Fitting a two-helix binder to a surface that is both greasy and charged

A protein surface that mixes greasy patches with charged groups asks two things of a binder at once. The greasy parts need nonpolar side chains of the right size, while the charged parts need partners of opposite sign. The surface studied here belongs to a DNA-binding NtrC family response regulator from Acidobacteriaceae, and the sequence used may be only one domain of it. The binder is a small protein whose two helices lie against that surface. Every structure and every outcome below is a computed prediction; none was measured.

Target sequence: MPEMIKTGLLLVDDDDDLRETLRLILEHGGFEVLSAGNVNDALKLIGANIFDVLVSDLHVPNDGDGLTVVSGVRHSNPKAVTVIFSAHPEMKAAAAAILAQTDEVFVSHRPS

Starting binder sequence: SLEEEATEYAEELKEMAKEFHKLLVKLIRGEGDEEEIRRELDELEEEMEIVLKAFKEVIREARQ

This is the structural model for those sequences.
């Protein structure tokens, strides 16, 4: 009997050690995880696989690269759940606002 | 929203993964109190399990 693929998760993070540790944690949780350290490798995986979940750093390695990966995953699977990490809380809010608007939007965020 | 909840749990997992890695590096380098570090790893693993279950539940709901 061919083994059915579990919930497919794409993990994108340019920190190799953190990415491997997080991959193992997520696999323990029951996900089938593929990972990439940059946008180009992530896009190659998206071209060859269907993912149900995306977990990506916003910075991979440049600010905003994570949003490119989100666009790719959503194009391939519109039902995918997409998660963007940010080390900067203000960038997290900006990324969420961009994703809610469906198109790329330049968002300036200044904390008071 | 379910995506916001999933993001919060994933951020917790990422923070815990960073801490887990730091503790493992300390063990490998022989830095600090080995017994204390192992206890911290055990506690962190338990917390990660709880957050993993929550993350999986939110993902499951979001995919419906």
């Amino acid at each position: 009997m061919p083994e059915m693929i579990k919930t497919g998760l794409l993990l994108v993070d340019d920190d190799d050690d953190l990415r491997e540790t997080l991959r193992l944690i997520l696999e323990h949780g029951g996900f089938e995880v593929l990972s990439a350290g940059n946008v180009n490798d992530a896009l190659k995986l998206i071209g060859a696989n269907i993912f149900d979940v995306l977990v990506s750093d916003l910075h991979v390695p440049n600010d905003g690269d994570g949003l490119t990966v989100v666009s790719g995953v959503r194009h391939s699977n519109p039902k995918a759940v997409t998660v963007i990490f940010s080390a900067h809380p203000e960038m997290k809010a900006a990324a969420a606002a961009i994703l809610a608007q469906t198109d790329e939007v330049f968002v300036s965020h200044r904390p008071s | 929203s379910l995506e916001e909840e999933a993001t919060e749990y994933a951020e917790e997992l990422k923070e815990m993964a960073k801490e887990f890695h730091k503790l493992l590096v300390k063990l490998i380098r022989g830095e600090g109190d080995e017994e204390e570090i192992r206890r911290e790893l055990d506690e962190l693993e338990e917390e990660m399990e709880i957050v993993l279950k929550a993350f999986k539940e939110v993902i499951r709901e979001a995919r419906q």

On the target, V53, V81, V83 and F85 offer a nonpolar strip, and L18, L22, I25 and L26 add greasy helix surface. Around them sit acidic D13, D17, D52 and D57 and basic R74 and K92. Each step below makes one or more substitutions in the reference, meaning the best design so far, and a variant becomes the new reference only if it is predicted to do better.

The first step combined E11I, A17M and I59M. The variant was a poorer predicted binder, so the reference stayed as it was. In the reference, E11 on helix 1 lies against target F85 and forms a salt bridge with K92. A17, also on helix 1, meets T21 and L22, and I59 on helix 2 meets F31, V53 and V81. The model did not settle on a trustworthy bound arrangement for the variant, so its new contacts cannot be read. One likely cost is that isoleucine at 11 has no charge to pair with K92, but the three effects cannot be separated.

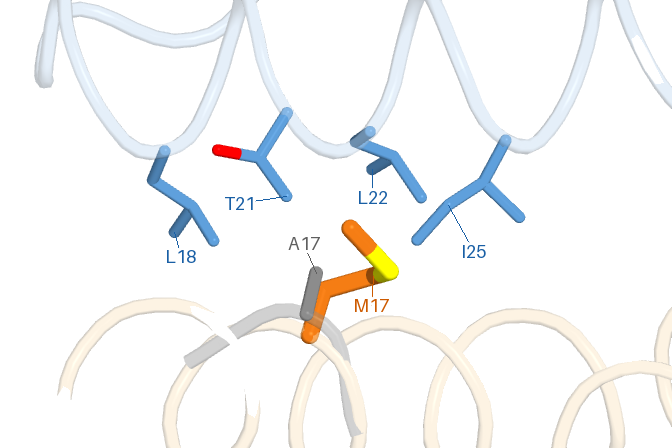
Binder A17M, laid onto the earlier design's pose, with the old side chain in gray, the new one in orange and target residues L18, T21, L22 and I25 in blue. Throughout, dashed lines are the polar contacts of just the one model drawn; the discussion ignores those that don't recur across predictions.

The second step joined E3W + E11M + L52Y. Its modelled interaction was weaker, and the reference was kept. E3, near the start of helix 1, lightly touches target R74, V81 and T82, while L52 on helix 2 nestles against I25, L26 and G29. Again no dependable pose emerged. Methionine at 11, like isoleucine, would be unable to form the salt bridge with K92, which may have contributed.

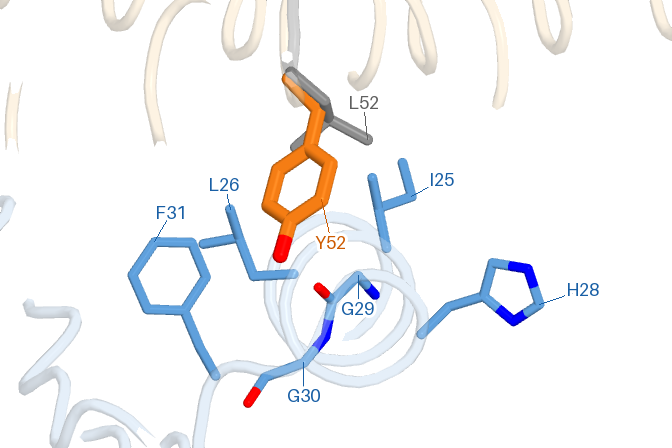
Binder L52Y beside target residues I25, L26, H28, G29, G30 and F31.

Next came E11W, L52H and R63Q together. This set was expected to reduce affinity, so the reference did not change. R63, near the end of helix 2, hydrogen-bonds to target T7 and forms a salt bridge with D52. The variant's pose was too uncertain to show what replaced these contacts. Glutamine is uncharged, so a lost ionic attraction to D52 is one plausible part of the penalty.

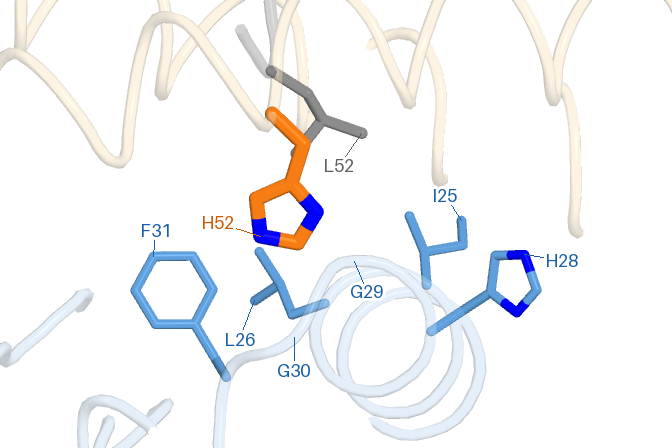
Binder L52H beside target residues I25, L26, H28, G29, G30 and F31.

The fourth step tested E3Q + T7D + K14Y. The combination ranked lower than the reference, which remained in place. Binder T7 rests on target V83, and K14, further along helix 1, forms salt bridges with D13 and D57 while its chain lies over L18 and F85. No reliable arrangement was predicted for the variant. Tyrosine lacks lysine's positive charge, so it probably could not satisfy the two aspartates, though the other two changes may also have mattered.

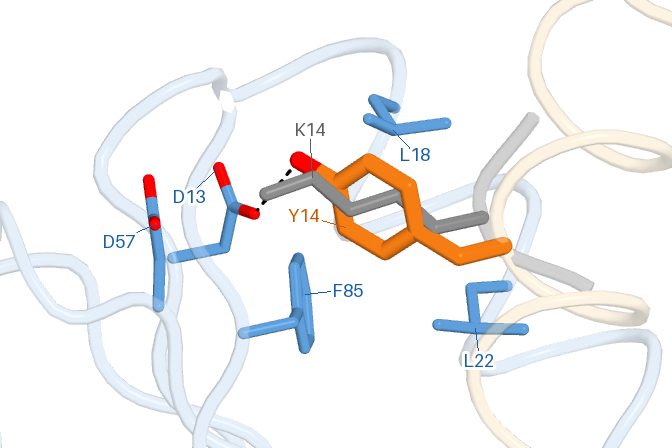
Binder K14Y beside target residues D13, L18, L22, D57 and F85.

The fifth step was a single substitution, A17R. Predicted affinity decreased, and the reference stood. Because nothing else changed, this result belongs to position 17 alone. The small alanine sits close to target T21 and L22. Although the variant's own contacts could not be resolved, a long, charged arginine seems a poor match for a place filled by so small a side chain.

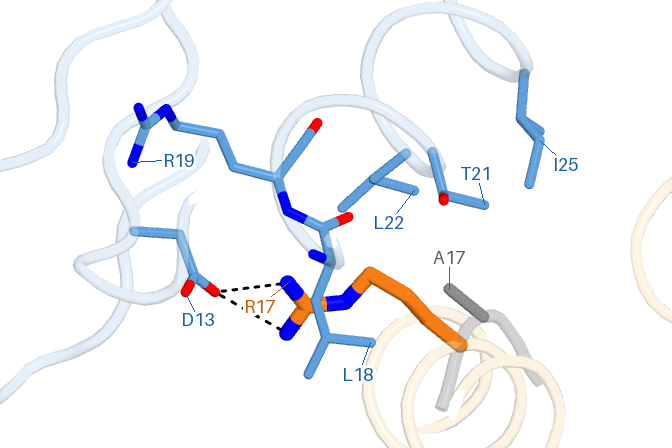
Binder A17R beside target residues D13, L18, R19, T21, L22 and I25.

The sixth step changed three helix 2 residues: F55Y, I59L and A62I. The result was a poorer predicted binder, leaving the reference untouched. F55 lies against target L26 and F31, I59 against F31, V53 and V81, and A62 lightly against V81. The variant had no dependable pose. Tyrosine brings a polar hydroxyl to a greasy neighborhood, which may have hurt, but nothing here divides the loss among the three.

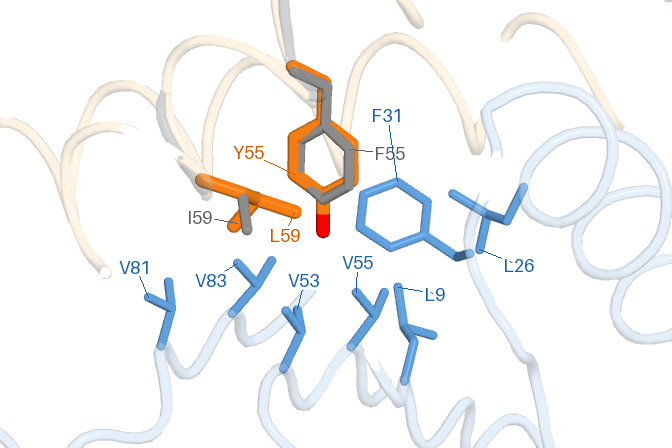
Binder F55Y and I59L, laid onto the earlier design's pose, beside target residues L9, L26, F31, V53, V55, V81 and V83.

Step seven made one substitution, M48I, on helix 2. The modelled interaction became far stronger, and this variant became the new reference. Both side chains touch the same target residue, I25, so the list of contacts does not account for so large a gain. A possible reason is that the shorter, branched isoleucine fits beside I25 better than the long, flexible methionine.

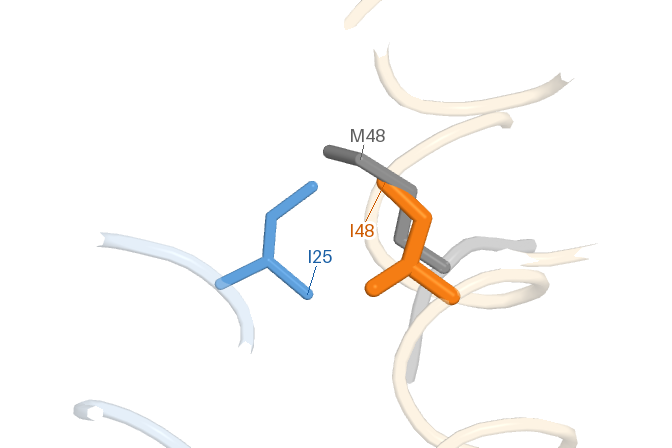
Binder M48I beside target residue I25.

With I48 in place, the next step tried L52I alone. The variant ranked lower, so the M48I design remained the reference. L52 had been touching target I25, H28 and G29; I52 touched L26 and G29 instead, giving up I25 and H28. Leucine and isoleucine are equally greasy and equal in size, so the likely issue is the shape of the side chain.

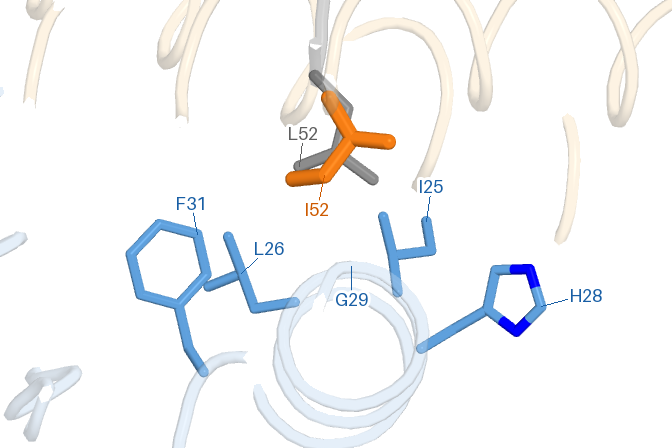
Binder L52I beside target residues I25, L26, H28, G29 and F31.

Step nine replaced a small helix 1 residue with a large aromatic one, A6F. It was a far poorer predicted binder, and the reference was unchanged. A6 makes only light contact with target V81 and V83. Phenylalanine is greasy enough for those valines, so its bulk is the more likely problem, although no confident arrangement was available to confirm a clash.

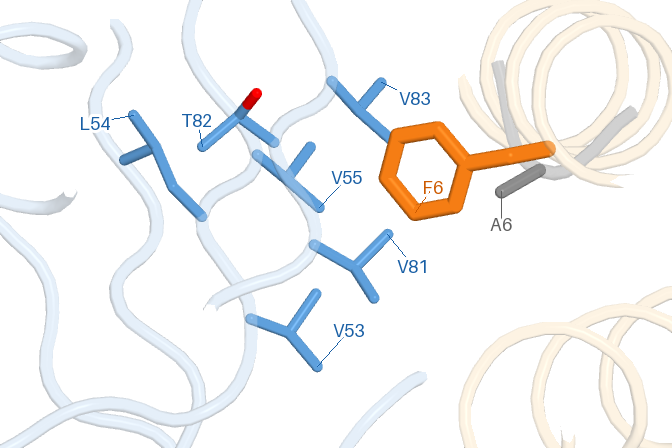
Binder A6F, laid onto the earlier design's pose, beside target residues V53, L54, V55, V81, T82 and V83.

Step ten combined T7D, L52I and I59V. Predicted affinity fell sharply, and the reference was retained. L52I had already lowered the prediction by itself, but this drop was larger, so something more was probably at work. One candidate is the negative charge that T7D would bring near nonpolar target V83. The pose was too uncertain to test that idea.

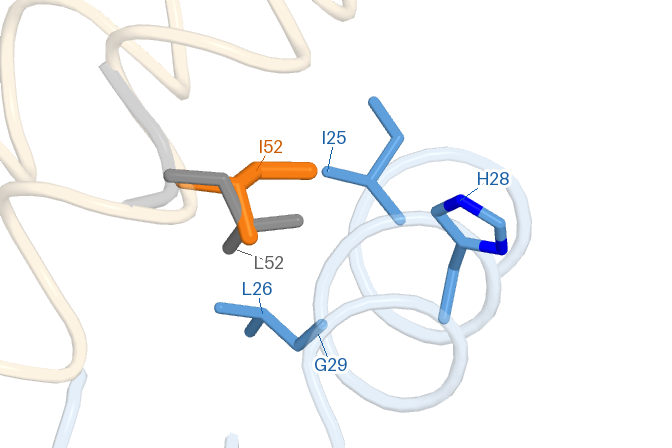
Binder L52I, laid onto the earlier design's pose, beside target residues I25, L26, H28 and G29.

Step eleven made the single substitution R63L. Predicted affinity was essentially unchanged, so the reference was not replaced. R63 had hydrogen-bonded to target T7 and paired with D52. L63 lost both interactions but kept contact with D52 and gained V81. A greasy contact with V81 may have offset the lost polar ones.

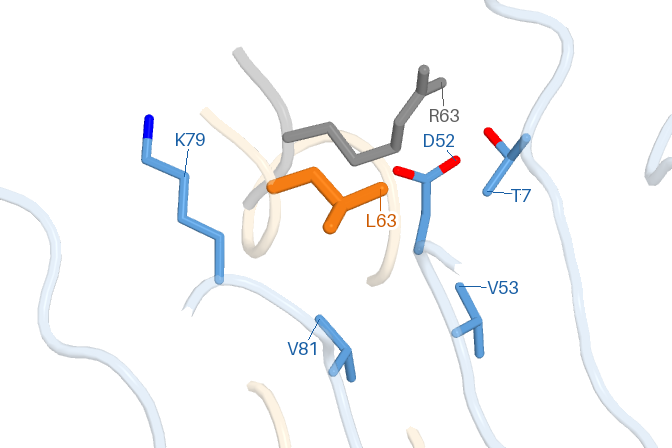
Binder R63L beside target residues T7, D52, V53, K79 and V81.

Step twelve paired F20M on helix 1 with I48T on helix 2. The variant ranked about level with the reference, which was kept. M20 touched target I25 where F20 had touched T21, and T48 still met I25. Elsewhere, E3 lost its salt bridge with R74 and its side-chain hydrogen bond to the backbone of T82. Threonine is compact and branched like isoleucine, which may be why it was tolerated, but the paired changes could also have offset each other.

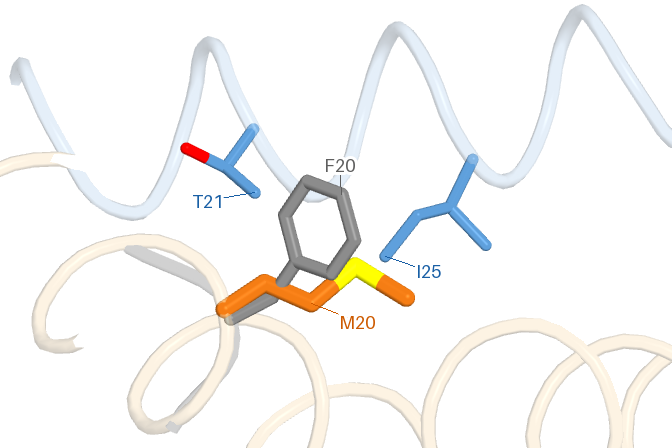
Binder F20M, with the old binder laid onto the new pose, beside target residues T21 and I25.

Step thirteen tested I59V alone. It made little difference to the modelled interaction, and the reference stayed. Valine, one carbon smaller, still reached F31, V53 and V81 on the target, though more lightly, and the salt bridge between E3 and R74 was absent. The smaller greasy side chain was apparently sufficient here.

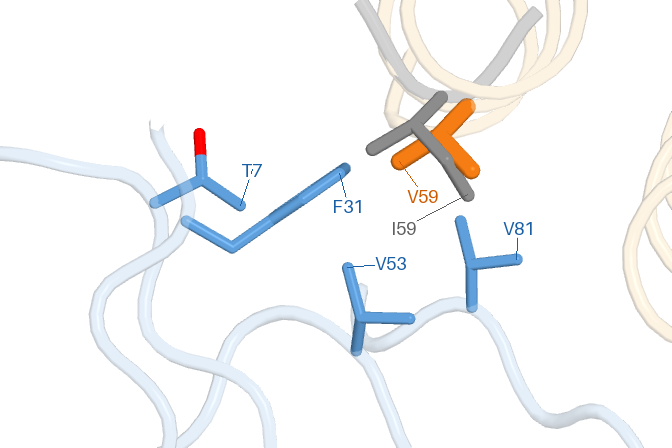
Binder I59V beside target residues T7, F31, V53 and V81.

Step fourteen joined E61R + R63L on helix 2. The pair was a better predicted binder and became the new reference. L63 again exchanged the polar contacts with target T7 and D52 for contact with D52 and V81. Since R63L alone had changed little, the gain goes with E61R or with the two together. Neither E61 nor R61 holds a lasting contact with the target, so the contacts do not explain the improvement.

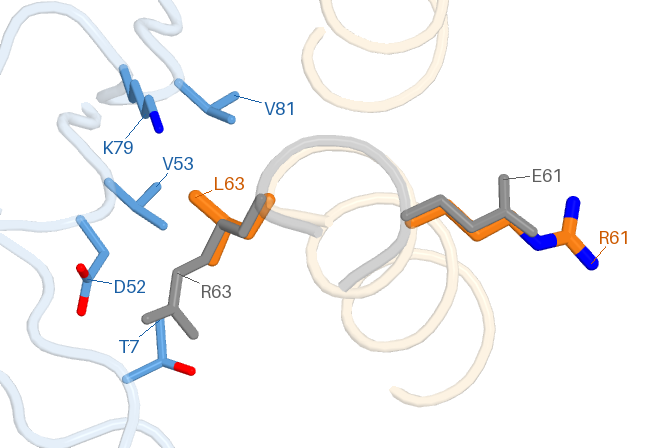
Binder R63L and E61R beside target residues T7, D52, V53, K79 and V81.

Step fifteen combined L52T, I59M and A62S. The modelled interaction was much weaker, and the reference held. M59 kept I59's contacts with F31, V53 and V81, and S62 still touched V81 lightly. T52, however, only grazed I25 and G29 and lost L26 and H28, while E49 lost its hydrogen bond to H28. The smaller, more polar threonine probably filled leucine's place poorly, though its share of the drop was not isolated.

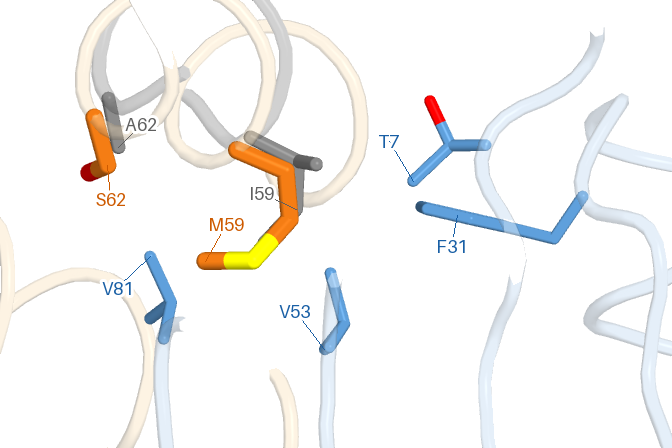
Binder I59M and A62S beside target residues T7, F31, V53 and V81.

Step sixteen brought A10G on helix 1 together with E49D and K56T on helix 2. This set was expected to enhance affinity, and it became the new reference. Yet several contacts shrank. G10 touched F85 only lightly, D49 lost the hydrogen bond to H28, and T56 gave up K56's hydrogen bond to the backbone of G29 while keeping contact with F31. The contacts therefore do not explain the gain, and no one substitution can be credited.

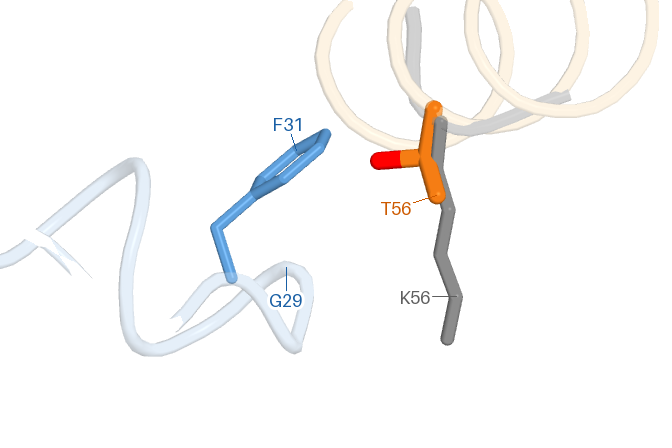
Binder K56T beside target residues G29 and F31.

Step seventeen combined E3F, E11R and L63Q. It was a far poorer predicted binder, so the reference was not replaced. F3 left V81 and T82 for target E104 and F106, and Q63 held D52 and V81 more loosely than L63 had. R11 lost the salt bridge with K92, as expected when two positive charges face each other. Binder T7 also lost V83, while F20 gained T21. The separate costs remain unknown.

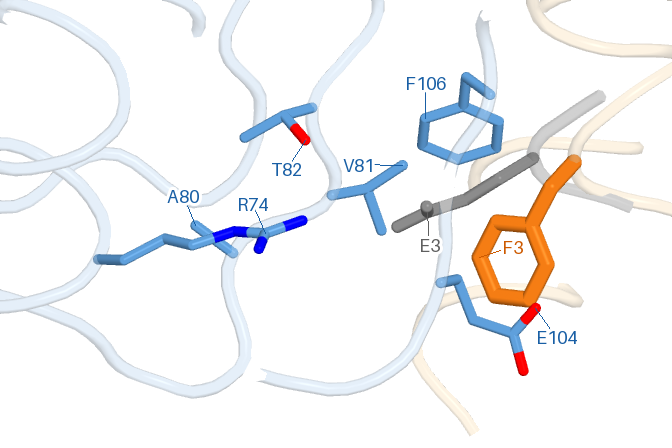
Binder E3F beside target residues R74, A80, V81, T82, E104 and F106.

The best design overall is therefore the reference set at step sixteen. It carries M48I, E61R, R63L, A10G, E49D and K56T, and is predicted to bind far more strongly than the starting design.

Final binder sequence: SLEEEATEYGEELKEMAKEFHKLLVKLIRGEGDEEEIRRELDELEEEIDIVLKAFTEVIRRALQ

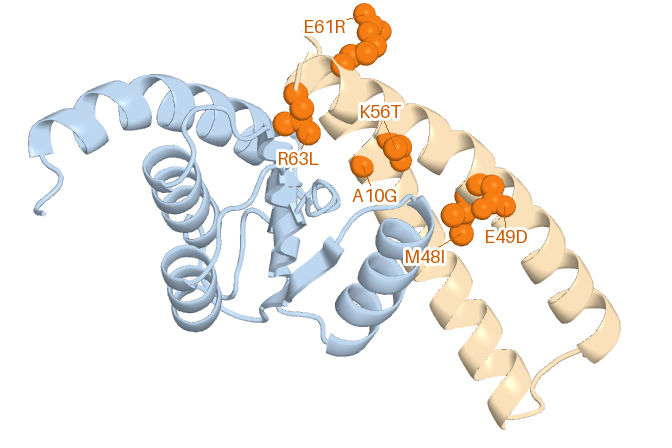
The whole final complex, with the target in pale blue, the binder in pale orange and the side chains that differ from the start shown as orange spheres.

What this target wants, as far as the predictions go, is a greasy core with matched charges around it. On helix 2, they favor leucine at 52, against I25, H28 and G29; isoleucine was worse alone, and tyrosine, histidine and threonine appeared only in weaker combinations. At 48, beside I25, they favor compact, branched isoleucine over methionine, with threonine possibly acceptable. Position 59 needs a greasy side chain facing F31, V53 and V81, and isoleucine and valine ranked about equally. Phenylalanine at 55 suits L26 and F31. Position 63 accepts arginine or leucine, while glutamine appeared only in losing sets.

On helix 1, the predictions favor small residues at 6 and 17, where phenylalanine and arginine, respectively, were unfavorable on their own. They also favor keeping E11 for K92 and K14 for D13 and D57, and keeping E3 and T7 near V81, T82 and V83. The evidence for these four is weaker, because their replacements were always tested in groups. The things to avoid are bulk where alanine fits closely, a charge facing its like, and polar groups in leucine 52's place. The gains that came with E61R and with the A10G, E49D and K56T set are worth keeping, but their cause remains open.